Target, an antitoxin Xre/MbcA/ParS-like toxin-binding domain-containing protein from Paraburkholderia: MTSHRSIDQTGEHTVDPLSAAIAAVMNGTEWVTAQTVGKRHAPEAANPFEVASRWTQDARIFAIELAGQTSYPAYLFDDTGHPIPEVAEILRVFAGYHPFRIASWFESTCSMLHGRRPREVLASDAAAVVAAAKDHVVGPVHG

Starting design, a 64-residue minibinder: SSETPEGRIRRAELLKKRADTLAEMRREHQALIDSGEATFEGLSELAFKYFSKLWAIQQLLKAV

Predicted starting complex, target first:
Amino acid sequence: MTSHRSIDQTGEHTVDPLSAAIAAVMNGTEWVTAQTVGKRHAPEAANPFEVASRWTQDARIFAIELAGQTSYPAYLFDDTGHPIPEVAEILRVFAGYHPFRIASWFESTCSMLHGRRPREVLASDAAAVVAAAKDHVVGPVHG
Amino acid sequence: SSETPEGRIRRAELLKKRADTLAEMRREHQALIDSGEATFEGLSELAFKYFSKLWAIQQLLKAV
């Protein structure tokens, strides 16, 4: 039974694709500060900011600047607070991508991952996520 | 359940600011389309700009 909402709507119920993509990335995972990364890794460390800065510099994790603060998606880390090792290879595959594009990819459903999001698979099958990242950047075959 | 009257007003203000921010983003998105700059790079920069702004509003909403 078709409702009347779609015709009478001023666009209130229509979510444009860009706002939907932003909301998905924003709400799909916890975004943590450099301090939180350090505290989860080493609760007693004198400088909890240092390890996140070092891992970012070493391309073992990526960050997005949010409201003047460097922030990291929580899915990059295992349950002991260390970067999942395969993230470094994924970041090499996506070299040159804007960080939001990387985060958007992690949030998108992926056919190679059987309709799951890369962020959902990373902790359990990081090698599959690496393969999916490589497939994503290959695109059409070039002879 | 124990939100103060001041808290309810602040929340409404923040929700309005969020709606206005989304409307502003839609206008900028259309401007990129109209100028032919809705490339991957252009859309990524726009998305990042508004992600940061919407994130700030969401943090303020959590504090209410």

The site on the target combined a largely hydrophobic helix face (L18, S19, I22, V25, M26), the loop residue W31, a strand (I64, E65, L66) and a patch formed by H98 and F100. The binder's first helix met the target helix through M25 and H29, while its second helix lay across the site from S44 to Q58. All structures and binding changes described here are computational predictions, not experimental observations.

Step 1 paired W55I with Q58M in the binder's second helix. W55 had rested against target M26, W31 and L66, and Q58 against M26. The pair was predicted to weaken binding severely, and the starting design remained the current lead. No reliable binding arrangement emerged. Loss of the broad indole surface was a plausible cause, although the two mutations could not be separated.

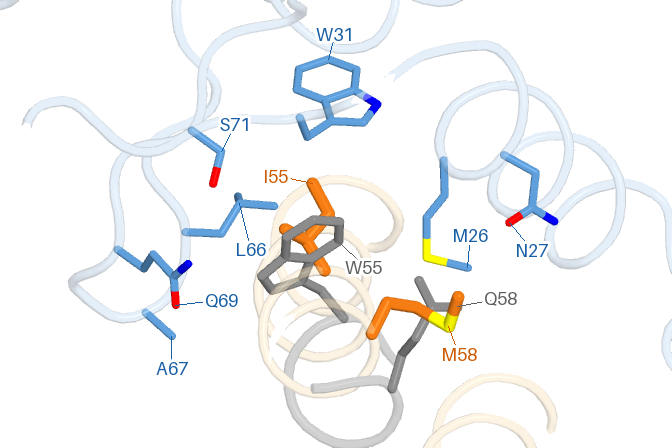
W55I and Q58M near target M26, W31 and L66, with old side chains in gray, new ones in orange and target residues in blue. These views use one predicted model apiece and draw its polar contacts as dashes; the description keeps to bonds found in a majority of the models.

Step 2 introduced E45L and A47Y. Binder E45 had only grazed target H98, whereas A47 sat against target I22 and F100. This variant scored below the current lead and was dropped. Its placement on the target was uncertain, perhaps because a tyrosine ring could not fit where a methyl group had been.

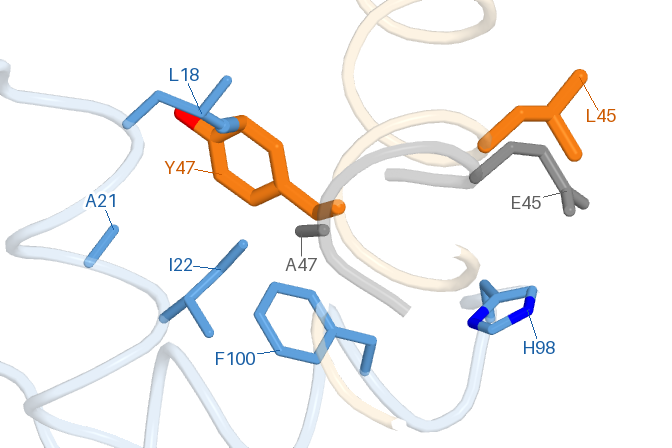
A47Y and E45L beside target I22, H98 and F100.

In step 3, M25W and A56H changed one residue in each binder helix. M25 had lain along target L18, S19 and I22, and A56 had just reached target A67. The combination was predicted to be highly damaging and was not kept. No dependable complex was modelled. The rigid indole may have crowded the target helix, though the histidine could also have contributed.

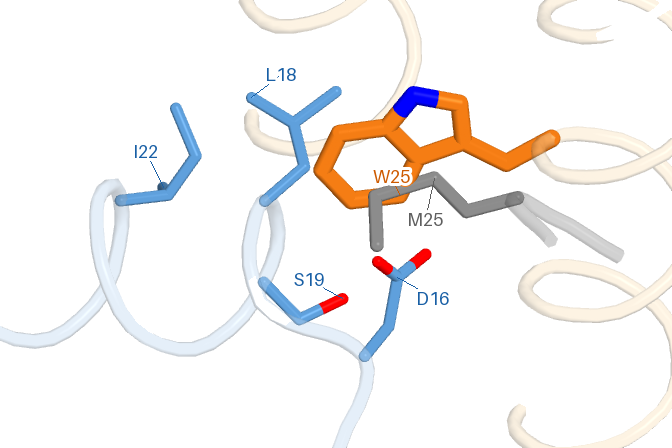
M25W alongside target D16, L18, S19 and I22.

Step 4 combined F51H and Q58E. Binder F51 had been surrounded by target I22, V25, M26, W31, I64, L66 and F100, while Q58 touched target M26. The mutations were predicted to destabilize the complex greatly, so the current lead stood. New contacts could not be assigned. Burying a polar imidazole among nonpolar side chains was probably costly, and the new charge near target M26 may have added to the penalty.

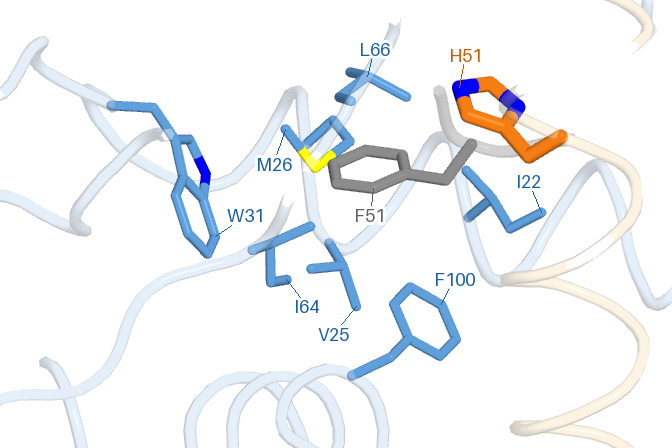
F51H among target I22, V25, M26, W31, I64 and F100.

Step 5 tested L43I, early in the second helix, where the leucine had made no consistent contact with the target. The mutation was predicted to be advantageous, and the variant became the current lead. I43 brushed target L18, a contact too faint to explain the gain.

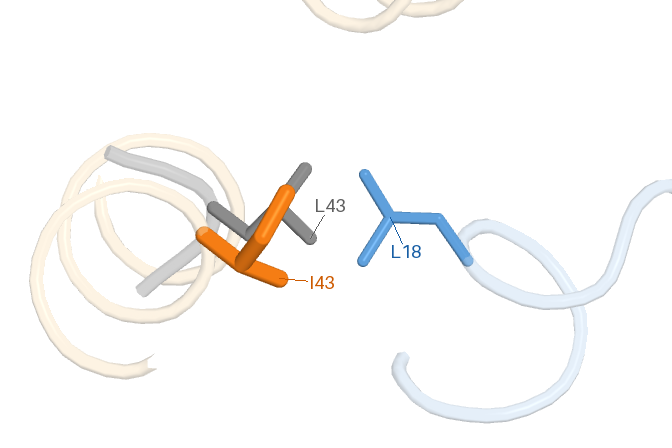
L43I next to target L18.

With I43 in place, step 6 made M25I, replacing the methionine that touched target L18, S19 and I22. The change was predicted to be tolerated, scoring about level with the current lead, and was not carried forward. Of those partners I25 kept only L18, while binder H29 gained a hydrogen bond to target D16. A medium-sized hydrophobic side chain seemed sufficient here, with the new bond perhaps offsetting the reduced packing.

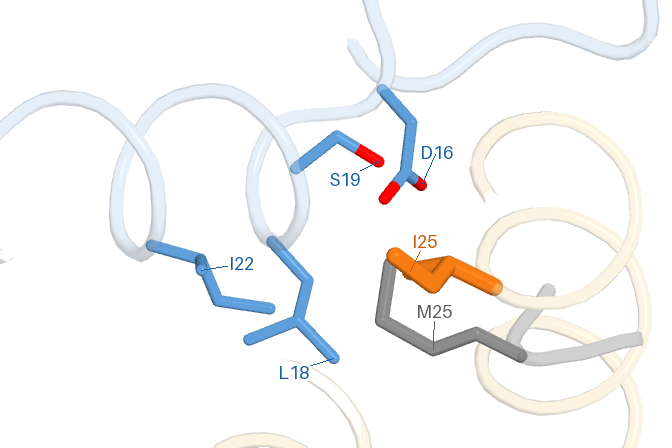
M25I with target D16, L18, S19 and I22.

Step 7 replaced two aromatic residues through F48Q and W55L. F48 had contacted target I64 and H98, and W55 had covered target M26, W31 and L66. Together the mutations were predicted to strengthen binding, and both entered the current lead. Q48 lay against target H98 and F100, and L55 retained the tryptophan's partners. Binder S52 and Q59 gained hydrogen bonds to the backbone of target E65 and W31, respectively. Meanwhile binder S44 lost touch with target H98, as did A47 and F51 with target I22. The helix seemed to have settled differently, trading some packing for hydrogen bonds, but neither mutation could be credited alone.

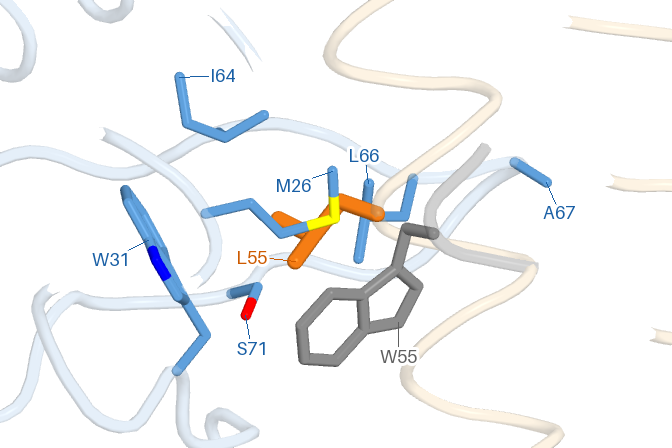
W55L facing target M26, W31 and L66.

Step 8 made S52M and returned tryptophan to position 55 with L55W. S52 had been hydrogen-bonded to the backbone of target E65, and L55 had touched target M26, W31 and L66. The variant scored above the current lead and replaced it. M52 stretched across target strand residues I64, E65, L66, Q69, T70 and S71. W55 now met target M26, W31, V32, T33 and S71 and formed a hydrogen bond to the W31 backbone, while binder Q59 lost its own. Binder Q48 exchanged target F100 for I64, and S44 and A47 recovered target H98 and I22. The flexible methionine probably covered surface that serine could not reach, working alongside an indole seated differently than at the start.

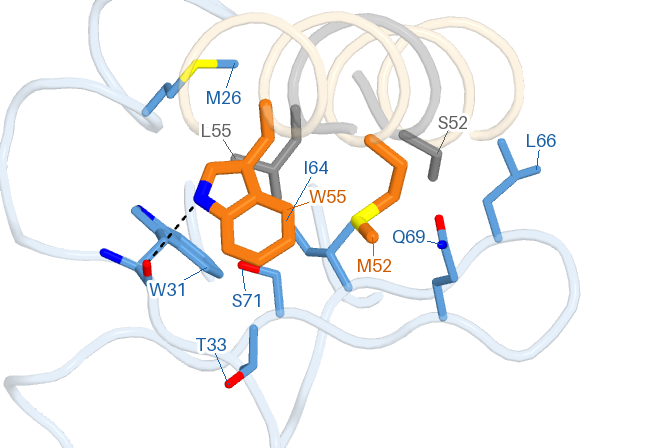
L55W and S52M against target M26, W31, T33, I64, L66, Q69 and S71.

In step 9 the mutations were L54M and W55R. Binder L54 had skimmed target I22 and M26, and W55 had held its hydrogen-bonded seat by target W31. The pair was predicted to diminish binding sharply and was discarded. The binder could not be placed with confidence. Arginine's charged, flexible side chain was likely a poor substitute for an indole on this surface, though L54M may have shared the blame.

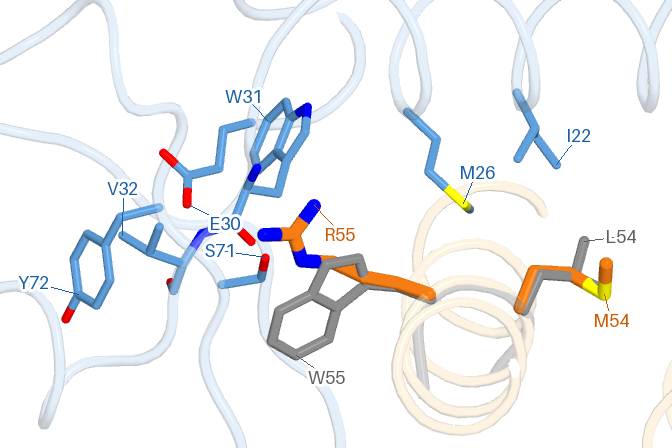
W55R and L54M laid onto the earlier design's pose, near target I22, M26, W31 and S71.

Step 10 altered surface charge with E45N and K49E. E45 had been in marginal contact with target H98, and K49 had leaned on target L66. The result scored far below the current lead, which stayed. N45 still grazed H98, but E49 had no lasting contact, and binder W55 lost target V32. Glutamate may have lacked the hydrocarbon reach that let lysine meet a leucine, although these modest changes did not fully explain so large a drop.

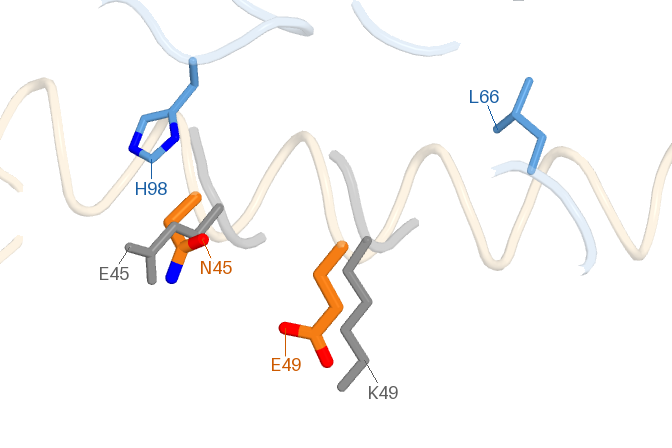
E45N and K49E near target H98 and L66.

Step 11 made R26K in the first helix, where the arginine had rested against target D16. Predicted binding was essentially unchanged, and the current lead kept R26. The lysine also contacted D16, suggesting that either long, positively charged side chain suited this acidic neighbor.

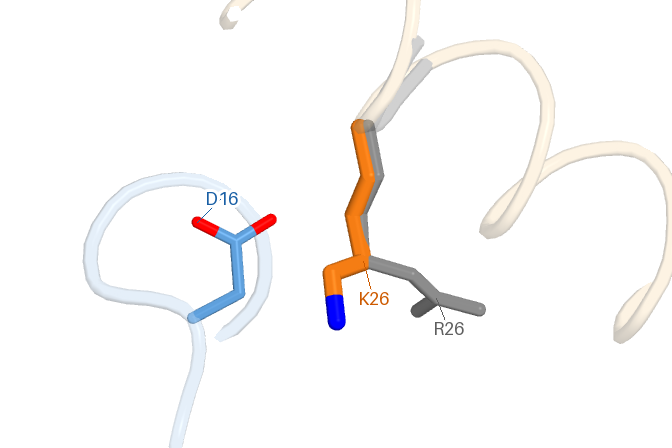
R26K beside target D16.

Step 12 added aromatic rings through A47F and L54F. A47 had nestled against target I22 and F100, while L54 had only light contact with target I22 and M26. The mutations were predicted to destabilize the complex severely, and neither was retained. No trustworthy arrangement was found. As in step 2, crowding at position 47 was a reasonable suspicion, again confounded by a second mutation.

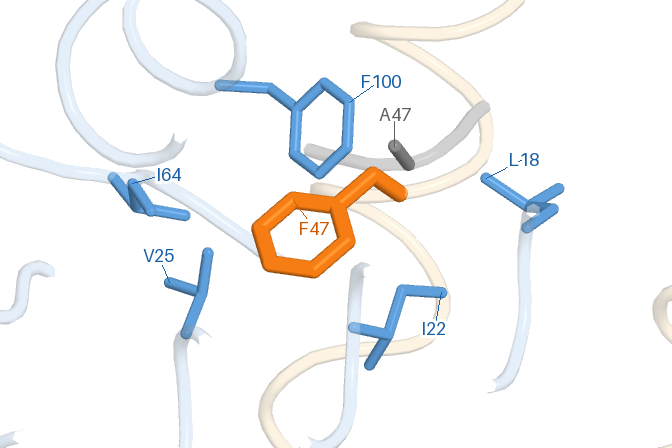
A47F among target L18, I22, V25, I64 and F100.

Step 13 was the single mutation F51Y, on the ring enclosed by target I22, V25, M26, W31, I64 and F100. It was predicted to be very damaging, and F51 stayed. The variant had no well-defined position on the target. Since tyrosine adds only a hydroxyl, the pocket probably offered neither room nor a hydrogen-bonding partner for that group.

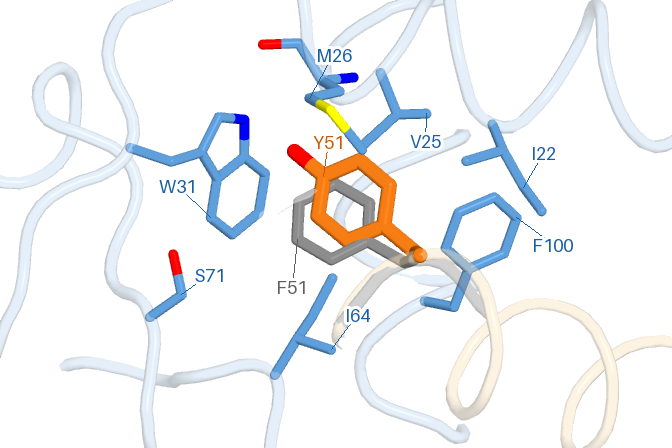
F51Y laid onto the earlier design's pose, amid target I22, V25, M26, W31, I64 and F100.

Step 14 returned to the first helix with M25N. In the current lead, M25 touched target L18 and S19. The mutation was predicted to weaken binding greatly and was rejected. Its contacts could not be read reliably. Given that isoleucine had been tolerated, the short polar amide likely failed to provide nonpolar cover for target L18.

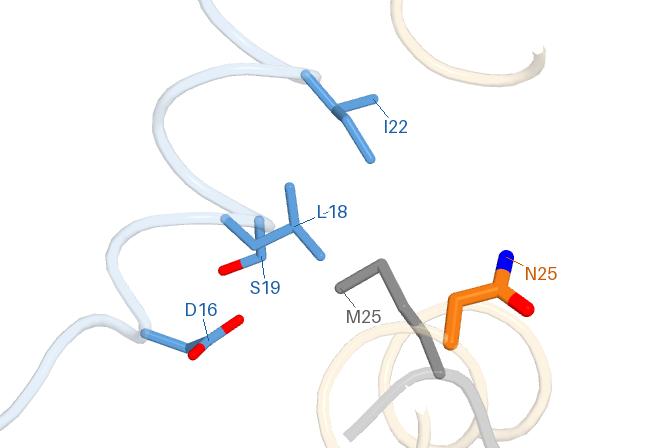
M25N laid onto the earlier design's pose, by target D16, L18, S19 and I22.

In step 15, W55Y exchanged one aromatic residue for another. W55 had contacted target M26, W31, V32, T33 and S71, with a hydrogen bond to the W31 backbone. The variant scored below the current lead and was set aside. Y55 preserved that bond and the contacts with W31 and S71 but lost the rest, and binder Q58 lost a hydrogen bond to target N27. The backbone bond alone apparently could not replace the wider coverage of the indole.

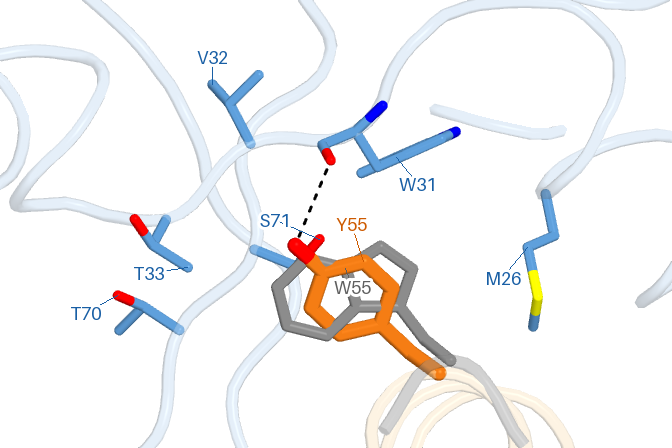
W55Y with target M26, W31, V32, T33 and S71.

Step 16 joined F51V to Q58L. F51 had filled the target's hydrophobic pocket, and Q58 had touched target M26 while hydrogen-bonding to N27. The pair was predicted to diminish binding drastically, leaving the current lead unchanged. No convincing complex resulted. Valine probably left much of the pocket empty, and a leucine side chain could not form the glutamine's hydrogen bond.

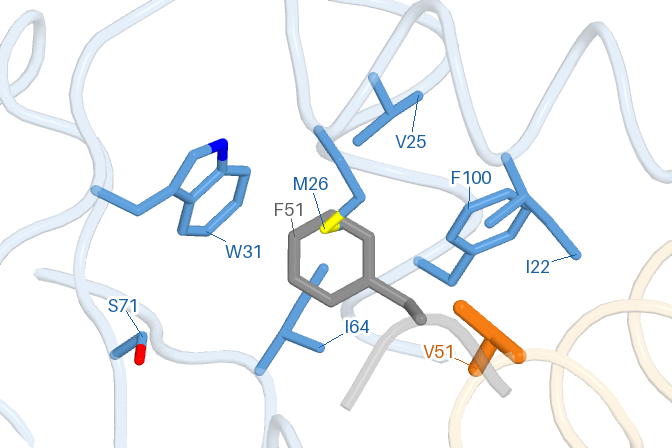
F51V surrounded by target I22, V25, M26, W31, I64 and F100.

Step 17 brought in F40Q and A47R. Binder F40 had lain against target R101, and A47 against target I22 and F100. This design scored far below the current lead and was not adopted. Q40 made no persistent contact, and R47 met target L18 and F100. Binder L54 gained contact with target I22, but Q48 lost target I64 and a hydrogen bond to the E65 backbone, and K49 lost target L66. The long arginine may have levered the helix away from the strand, with removal of the F40 ring a possible further cost.

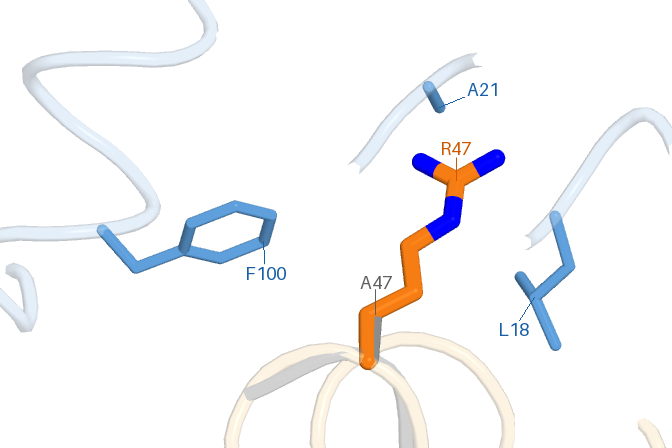
A47R near target L18, A21 and F100, with the old binder laid onto the new pose.

Step 18 combined I43T and Y50W at positions that had made only glancing contact with target L18 and I22, respectively. The mutations were predicted to be strongly damaging and were not kept. Both new residues remained marginal. Binder Q48 gave up its hydrogen bond to the target E65 backbone for contact with F100 and a bond to that residue's backbone. Binder F51 gained target L66, while K49 lost it and M52 lost target I64. The effect was probably indirect, perhaps through altered packing within the binder.

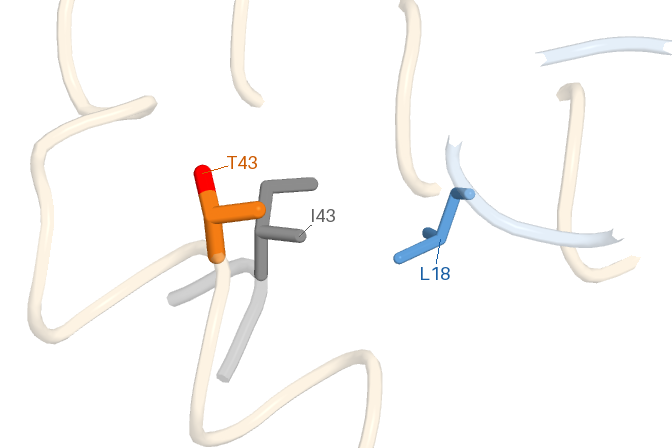
I43T next to target L18.

The best design overall came from step 8. It carried L43I, F48Q and S52M, scored far above the start and had a confidently predicted interface.

Final design: SSETPEGRIRRAELLKKRADTLAEMRREHQALIDSGEATFEGISELAQKYFMKLWAIQQLLKAV

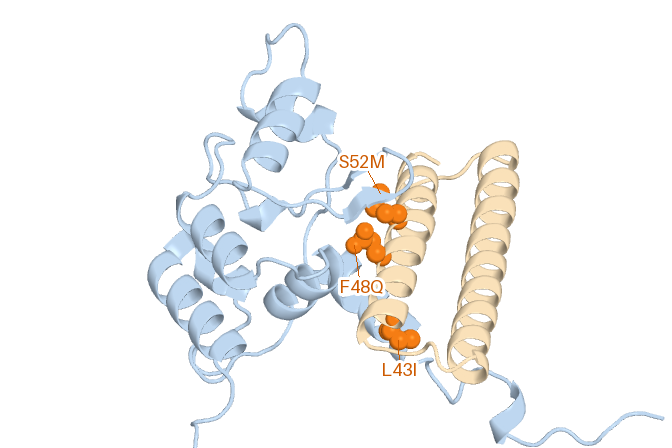
The whole final complex, with the target in pale blue, the binder in pale orange and side chains that differ from the start as orange spheres.

The predictions favored a helix that placed phenylalanine at binder position 51 in the pocket formed by target I22, V25, M26, W31, I64 and F100. Beside it, they favored methionine at 52 across the target strands, together with tryptophan at 55 for broad packing and a hydrogen bond to the target W31 backbone. Leucine at 55 had been workable alongside F48Q, before M52 was present. Position 25 called for a medium-sized hydrophobic residue against target L18, and position 26 accepted arginine or lysine by target D16. Isoleucine was preferred to leucine at 43, for unclear reasons. In the best design, binder Q48 and Q58 supplied hydrogen bonds to target E65 and N27, A47 fitted against target I22 and F100, and F40 and K49 covered target R101 and L66.

The clearest changes to avoid, each tested alone, were tyrosine at 51, asparagine at 25 and, less severely, tyrosine at 55. With less certainty, paired mutations also argued against bulky residues at 47, histidine or valine at 51, isoleucine or arginine at 55, tryptophan at 25 and charge reversal at 49.